# Fitting a helical minibinder to a DUF4406 protein

A surface that mixes oily and charged groups is awkward to cover: a binder has to shield the first from water without stranding the second. This site on a DUF4406 domain-containing protein from Megasphaera poses that problem, with phenylalanine and proline rings lying among charged side chains and exposed backbone.

Target sequence: MKKKRLFYVSHPYGGNPENEKAVQDIIDEMSGRKLRPNSFIFMPFGDDSKFVSPIHILGSLYDAIPYIDGLDLCLSLLRRCDGIILCGDWQHSRGCMAEYGYAKASGIPVFFFPREA

Starting minibinder, 92 residues: SEELEREKRKAGRIGKRLARKLRRLLESGNATTEELYDVLDEIWDWYRDASKAAARILRDTGNDNAQEQILADVDMAELERLVAEANRIIRQ

Co-folded model of the target and the binder:
């Protein structure tokens, strides 16, 4: 029996629409369009895998709440996910680094979405 | 630590076995989508279990590198290539 899994997509945001598009493009790719060669991505663990991005959930709230409150909401979502996928220039994002540390300490499996060279 | 070495041996044994299983399935040229999903699920469960063990060791000892050490006996680059090939076949 196939398991349904929810993946947290961790990508730098900074209120930047280009990051919103990048995340949507990544989710579209993982959801069934095309896998990159040599990627350790578990799509498609059947068509039942789902992807959630804090960028899409926070949306208009991003600039309306204090940063730490937004991060708390994101970590609460991540806690409910089966895995985290680190995307983009995540090592230089405070939010992504916090999510990464939380996942490692919580035993949430960590995956890396490959960037083009 | 003794726990780290136990987890490393366990993860190494299982991870190598799963990599061989996936490789043979791919080399057969006739793996069904269901067969590929089943082995990918086993690899997922294995990686999740290793991740949980690493988190426990990190919390207990402060060892930030526990996961890399637990997985050190598994050729993760090869496993990633095998998983990517399986996913390409599934999506055809």
């Amino acid at each position: 029996m196939k398991k349904k899994r929810l993946f947290y997509v961790s990508h730098p945001y900074g209120g930047n629409p280009e990051n919103e598009k990048a995340v949507q493009d990544i989710i579209d790719e993982m959801s069934g369009r095309k896998l990159r060669p040599n990627s350790f991505i578990f799509m498609p663990f059947g068509d039942d895998s789902k992807f959630v991005s804090p960028i899409h959930i926070l949306g208009s709230l991003y600039d309306a709440i204090p940063y730490i409150d937004g991060l708390d909401l994101c970590l609460s979502l991540l806690r409910r996910c089966d895995g985290i996928i680190l995307c983009g220039d995540w090592q230089h994002s405070r939010g992504c680094m916090a999510e990464y540390g939380y996942a490692k300490a919580s035993g949430i499996p960590v995956f890396f979405f490959p960037r083009e060279a | 630590s003794e726990e780290l070495e136990r987890e490393k041996r366990k993860a190494g044994r299982i991870g190598k076995r799963l990599a061989r299983k996936l490789r043979r399935l791919l080399e057969s040229g006739n793996a069904t989508t269901e067969e590929l999903y089943d082995v990918l699920d086993e690899i997922w469960d294995w990686y999740r279990d290793a991740s949980k063990a690493a988190a426990r060791i990190l919390r207990d000892t402060g060892n930030d590198n526990a996961q890399e050490q637990i997985l050190a006996d598994v050729d993760m680059a090869e496993l990633e290539r095998l998983v990517a090939e399986a996913n390409r076949i599934i999506r055809q």

Nothing was measured at the bench; all structures and effects on binding were a model's predictions. Each variant carried one swap in the binder and was compared with the reference, meaning the best design so far.

## 1. Asp41 to Ser

For binding, Asp41 to Ser was predicted to be strongly detrimental. Asp41, on the binder's second helix, had formed a salt bridge with target Arg5. Serine is short and uncharged, which may explain why the model could no longer place the binder reliably.

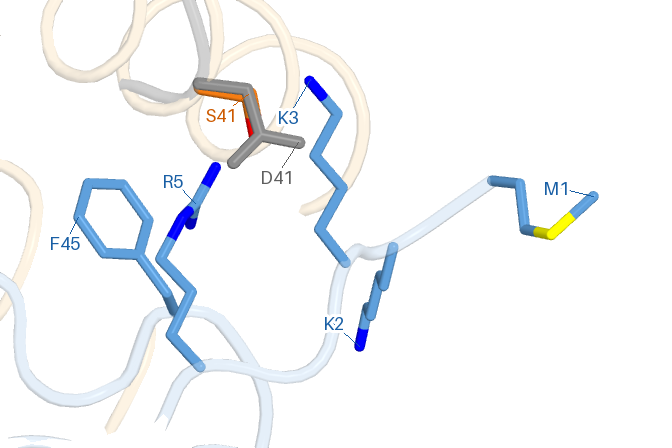
Asp41 (gray) to Ser (orange), overlaid on the reference pose, with target residues including Lys3 and Arg5 in blue. Dashes in these pictures mark polar contacts in a single prediction; some don't hold up in repeat predictions, and the text doesn't count them.

## 2. Tyr37 to Asn

The binder with Tyr37 to Asn was predicted to fall far short of the reference. One turn from Asp41, the tyrosine had rested against target Lys2 and Gly46. Asparagine only grazed target Gly46 and Asp47, suggesting that it lacked the reach and broad face needed to cover these loops.

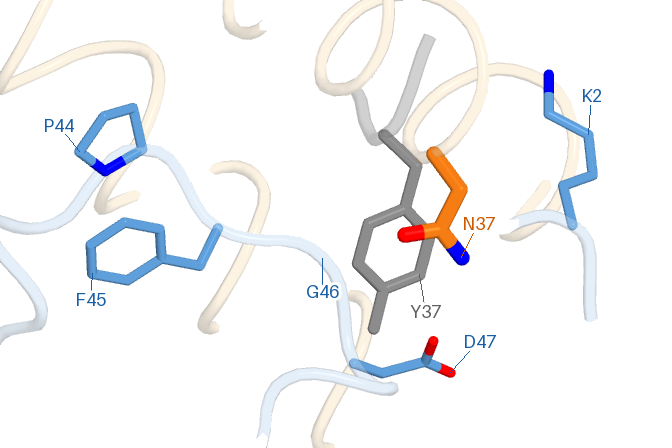
Tyr37 to Asn beside target Lys2, Gly46 and Asp47.

## 3. Lys52 to Asn

By the model's reckoning, Lys52 to Asn made a much weaker binder. This second-helix lysine had only brushed target Gly107, yet the variant had no dependable docking position. So faint a contact did not explain the loss, though asparagine's poor fit in helices may have contributed.

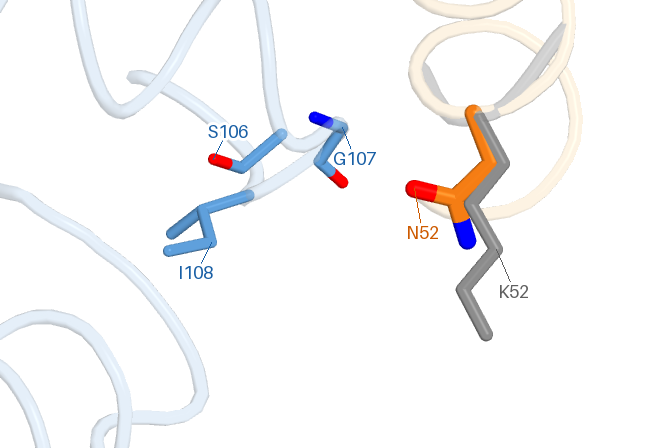
Lys52 to Asn, overlaid on the reference pose near target Ser106 and Gly107.

## 4. Leu79 to Phe

Leu79 to Phe was roughly neutral for predicted binding. On the fourth helix, leucine had made no lasting target contact. The new ring reached target Phe42, as did binder Tyr47, but binder Asp45 lost its salt bridge to target Lys3. Gains and losses may have cancelled, and the swap was not kept.

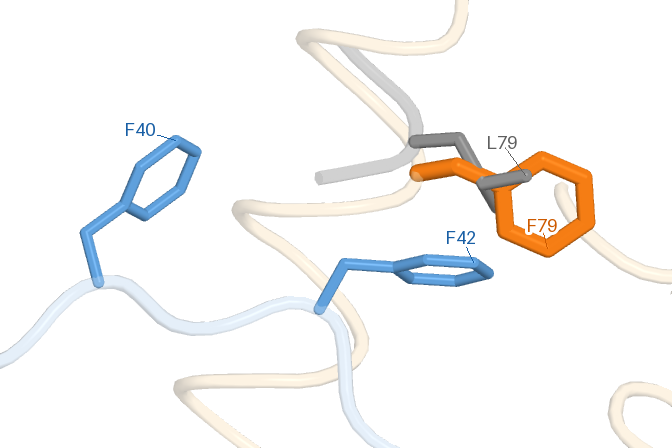
Leu79 to Phe beside target Phe40 and Phe42.

## 5. Arg59 to Leu

With Arg59 to Leu, the binder badly underperformed the reference in the model. Arg59, late in the second helix, had hydrogen-bonded to the backbone of target Ala105. Leucine's side chain offers neither hydrogen bonds nor charge, and either loss might account for the uncertain placement that followed.

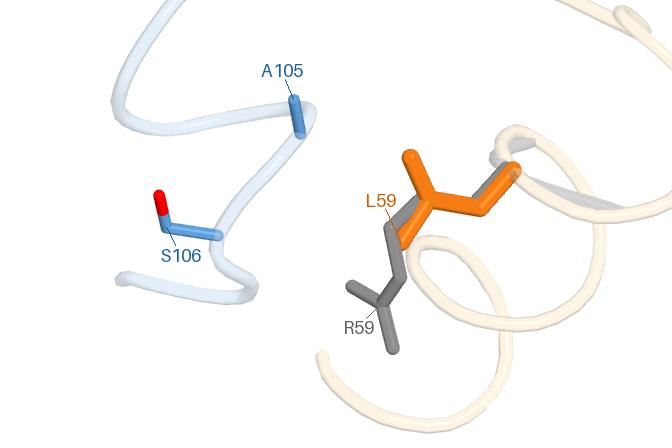
Arg59 to Leu, overlaid on the reference pose near target Ala105 and Ser106.

## 6. Trp44 to Phe

The model rated the Trp44 to Phe variant a stronger binder than the reference. From the second helix, tryptophan had lain against target Arg5, Phe7, Phe45, Asp82, Pro109 and Phe111. Phenylalanine kept these partners except Phe45 and Pro109.

Elsewhere, binder Asp45 gained a salt bridge to target Arg5 and binder Gln67 a hydrogen bond to target Lys104, while binder Asn87 lost its bond to the backbone of target Met43. The smaller ring may have let the helix settle more comfortably while still meeting the target's aromatic side chains. This variant became the reference.

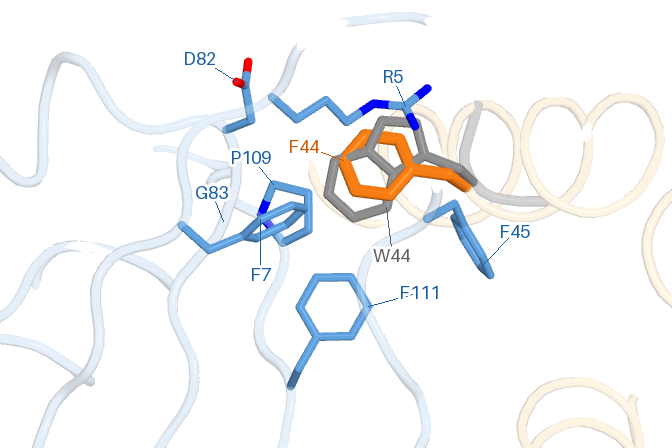
Trp44 to Phe among target Arg5, Phe7, Asp82 and Phe111.

## 7. Phe44 to Leu

Phe44 to Leu was severely damaging to computed binding. With the ring gone from target Arg5, Phe7, Asp82 and Phe111, no convincing complex emerged. Leucine is oily but branched, so hydrophobicity alone seemed insufficient here.

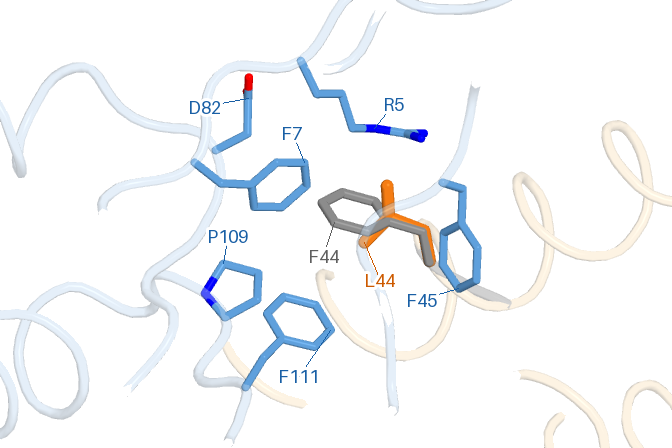
Phe44 to Leu, overlaid on the reference pose near target Phe7 and Phe111.

## 8. Ala55 to Thr

The binder carrying Ala55 to Thr was predicted to trail the reference by a wide margin. This second-helix alanine had sat against target Ala105, and the variant found no clear seat. Threonine's branched, polar side chain may have crowded a spot suited to a methyl group.

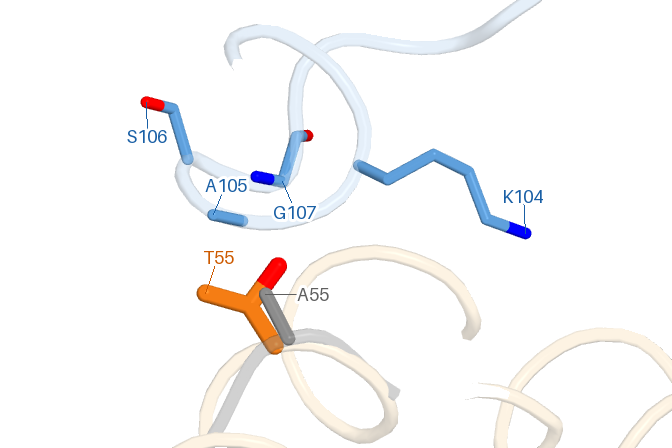
Ala55 to Thr, overlaid on the reference pose near target Ala105.

## 9. Ser51 to Tyr

In the model's estimate, Ser51 to Tyr gave a far weaker binder. Ser51 had nestled against target Gly107, where the absence of a side chain lets a helix come close. Tyrosine was probably too bulky for that gap, and the binder's position became uncertain.

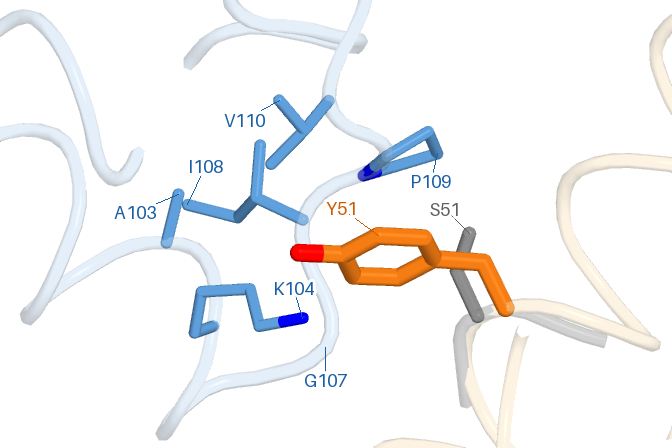
Ser51 to Tyr beside target Gly107, Ile108 and Pro109.

## 10. Gln67 to His

For binding, Gln67 to His was predicted to be very harmful. From the third helix, glutamine had hydrogen-bonded to target Lys104. The variant gave no trustworthy complex, perhaps because a rigid ring could not reproduce the flexible amide's geometry.

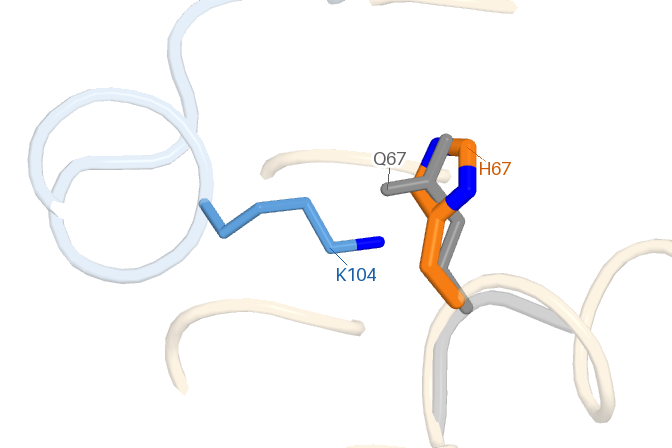
Gln67 to His, overlaid on the reference pose near target Lys104.

## 11. Ser51 to Ile

The binder with Ser51 to Ile fell well below the reference in predicted binding. Serine's close fit against target Gly107 gave way to an unresolved docking position. Isoleucine and tyrosine differ in shape but both outsize serine, which pointed to crowding.

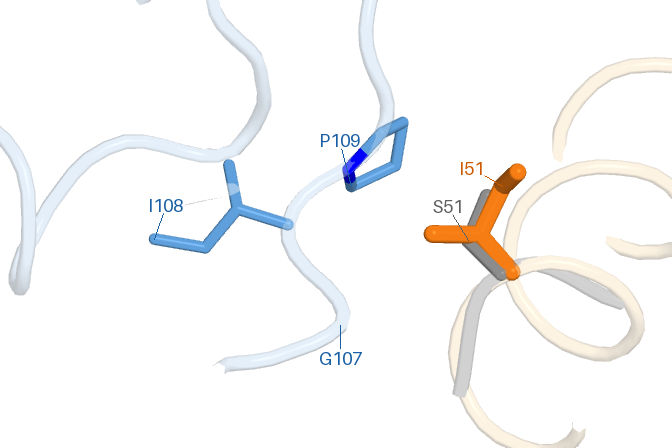
Ser51 to Ile, overlaid on the reference pose near target Gly107 and Pro109.

## 12. Phe44 to Met

The model judged the Phe44 to Met variant a much weaker binder. Methionine can often mould itself to oily surfaces like that of target Phe7 and Phe111, but no reliable arrangement appeared. As with leucine, the missing ingredient seemed to be a flat aromatic face.

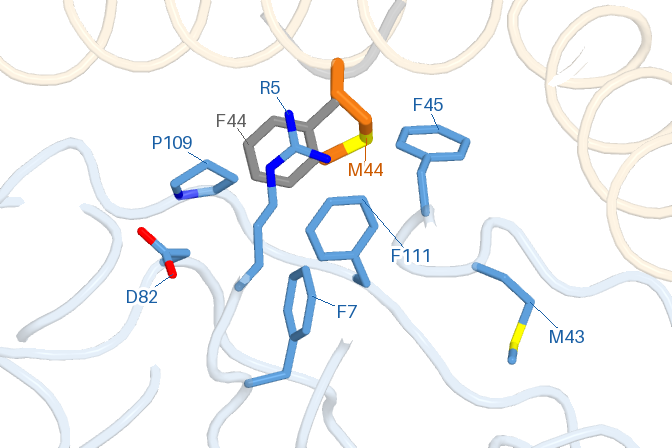
Phe44 to Met, overlaid on the reference pose near target Phe7, Met43 and Phe111.

## 13. Phe44 to Ala

Phe44 to Ala was highly detrimental to modelled binding. A methyl group could hardly span the surface from target Arg5 to Phe111. It probably left a hollow in the interface, and the model could not settle on a complex.

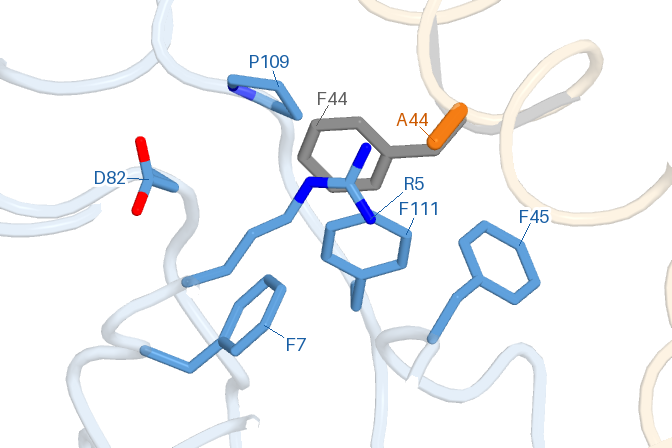
Phe44 to Ala, overlaid on the reference pose near target Arg5, Phe7 and Phe111.

## 14. Arg59 to Tyr

With Arg59 to Tyr, the binder was expected to lag far behind the reference. Arg59 had no persistent target contact in this reference, so a lost bond could not explain the variant's doubtful placement. Together with the leucine result, this hinted that charge or flexible reach mattered.

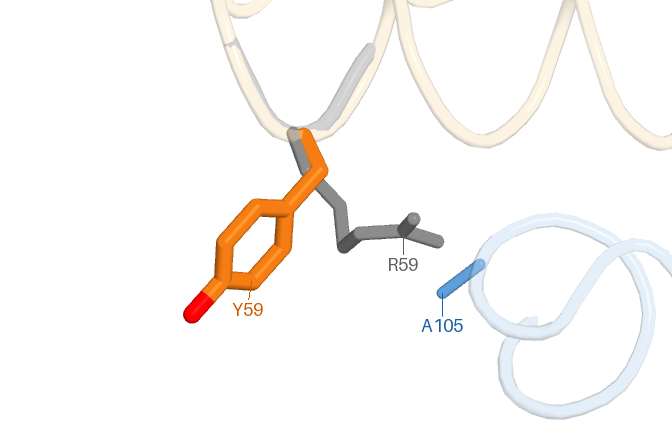
Arg59 to Tyr, overlaid on the reference pose near target Ala105.

## 15. Glu80 to Arg

By the model's account, Glu80 to Arg produced a far poorer binder. This fourth-helix glutamate had no regular partner on the target, so contacts did not explain why docking became unreliable. Reversed charge and added length were both possible causes.

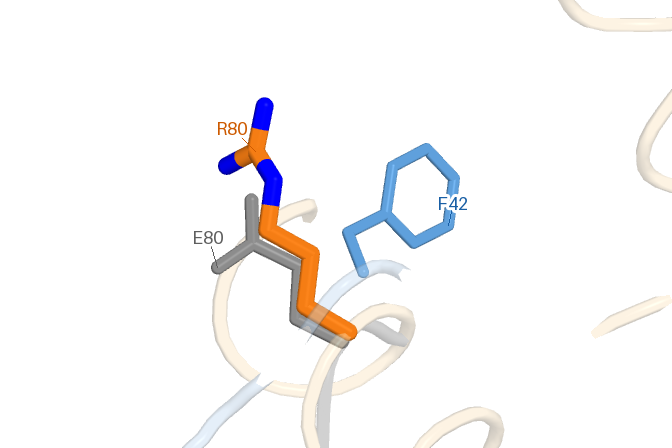
Glu80 to Arg, overlaid on the reference pose near target Phe42.

## 16. Tyr47 to Met

Tyr47 to Met carried a heavy predicted cost for binding. This second-helix tyrosine had pressed against target Phe42, Pro109 and Phe111 while hydrogen-bonding to the backbone of target Val110. Methionine has neither ring nor hydroxyl, and either absence could have left the complex so poorly defined.

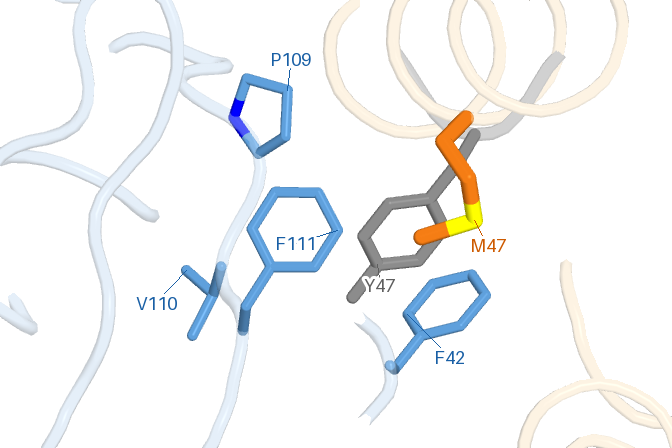
Tyr47 to Met, overlaid on the reference pose near target Phe42, Pro109, Val110 and Phe111.

## 17. Lys52 to Ser

The binder with Lys52 to Ser was predicted to underperform the reference severely. Lysine had by now been lying against target Gly107, and the variant lacked a credible bound position. Like asparagine, serine may have been too short, or too poor at supporting a helix.

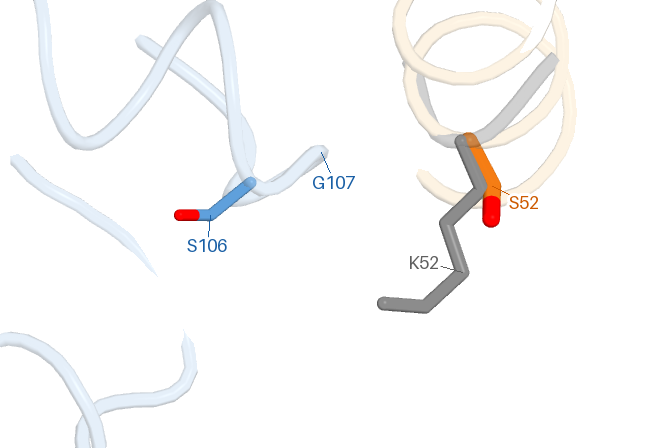
Lys52 to Ser, overlaid on the reference pose near target Ser106 and Gly107.

## 18. Glu80 to Asp

The model reckoned the Glu80 to Asp variant a stronger binder than the reference. Unlike glutamate, aspartate made steady contact with target Phe42. Binder Lys52 also gained a hydrogen bond to the backbone of target Ser106, while binder Gln67 lost its bond to target Lys104.

Shortening the side chain while keeping its charge may have let the fourth helix sit closer, a reading consistent with the arginine result. This variant became the reference.

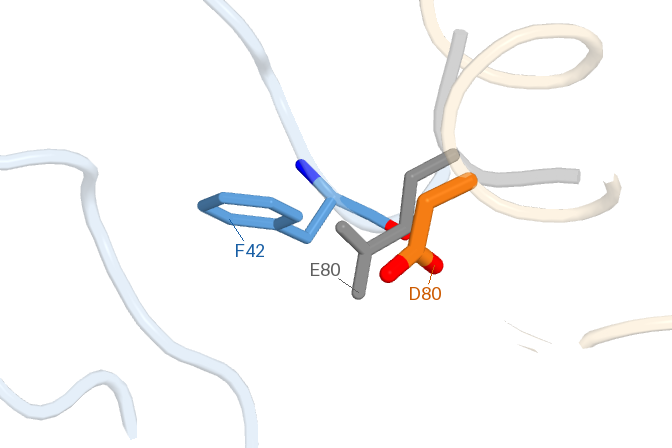
Glu80 to Asp beside target Phe42.

## 19. Asn87 to Thr

For binding, Asn87 to Thr was computed to be sharply detrimental. On the fourth helix, asparagine had only skimmed the target loop from Met43 to Gly46. Threonine held no contact, and the binder shifted: its Tyr37 lost target Lys2 and a hydrogen bond to the backbone of target Asp47, and its Asp41 left target Lys3. The light original contacts did not explain that movement.

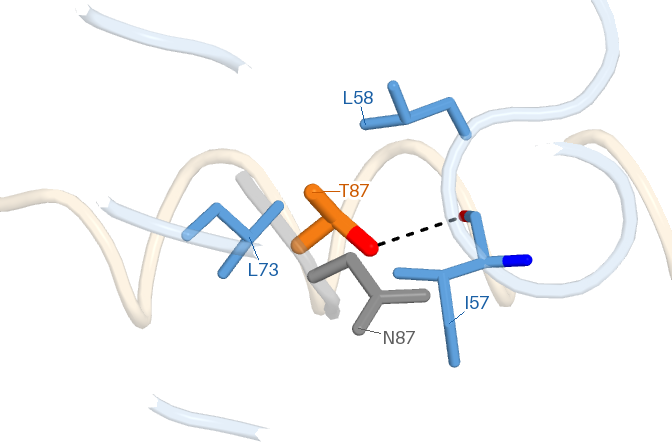
Asn87 to Thr, with the old binder laid onto the new pose and target Ile57, Leu58 and Leu73 drawn.

## What this target wants

The best design overall combined Trp44 to Phe with Glu80 to Asp. It was predicted to bind better than the start, with a confidently modelled interface.

Final sequence: SEELEREKRKAGRIGKRLARKLRRLLESGNATTEELYDVLDEIFDWYRDASKAAARILRDTGNDNAQEQILADVDMAELDRLVAEANRIIRQ

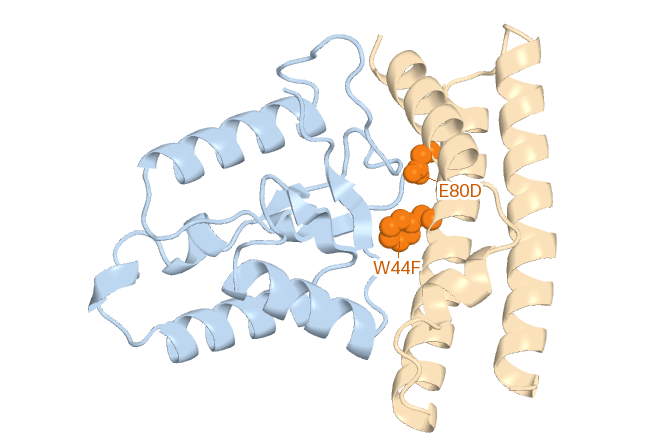
The final complex, with the target pale blue, the binder pale orange, and binder Phe44 and Asp80 as orange spheres.

The predictions favored an interface carried by aromatic rings on the binder's second helix: Phe44 against target Phe7 and Phe111, Tyr47 along target Pro109 to Phe111, and Tyr37 over target Lys2 and Gly46. At position 44, phenylalanine was preferred to tryptophan, and both to every non-aromatic residue tried.

Around those rings, the favored design paired binder Asp41 and Asp45 with target Arg5, and Asp45 with target Lys3 too. It kept small side chains at binder positions 51 and 55, and long, basic ones at 52 and 59, which reached the target's backbone. On the fourth helix, a short acid at position 80 suited the approach to target Phe42.

The predictions argued against removing the rings, neutralizing Asp41, enlarging Ser51 or Ala55, trading away Lys52 or Arg59, or putting arginine at position 80. They also favored keeping binder Gln67 and Asn87, where swaps proved costly despite modest contacts.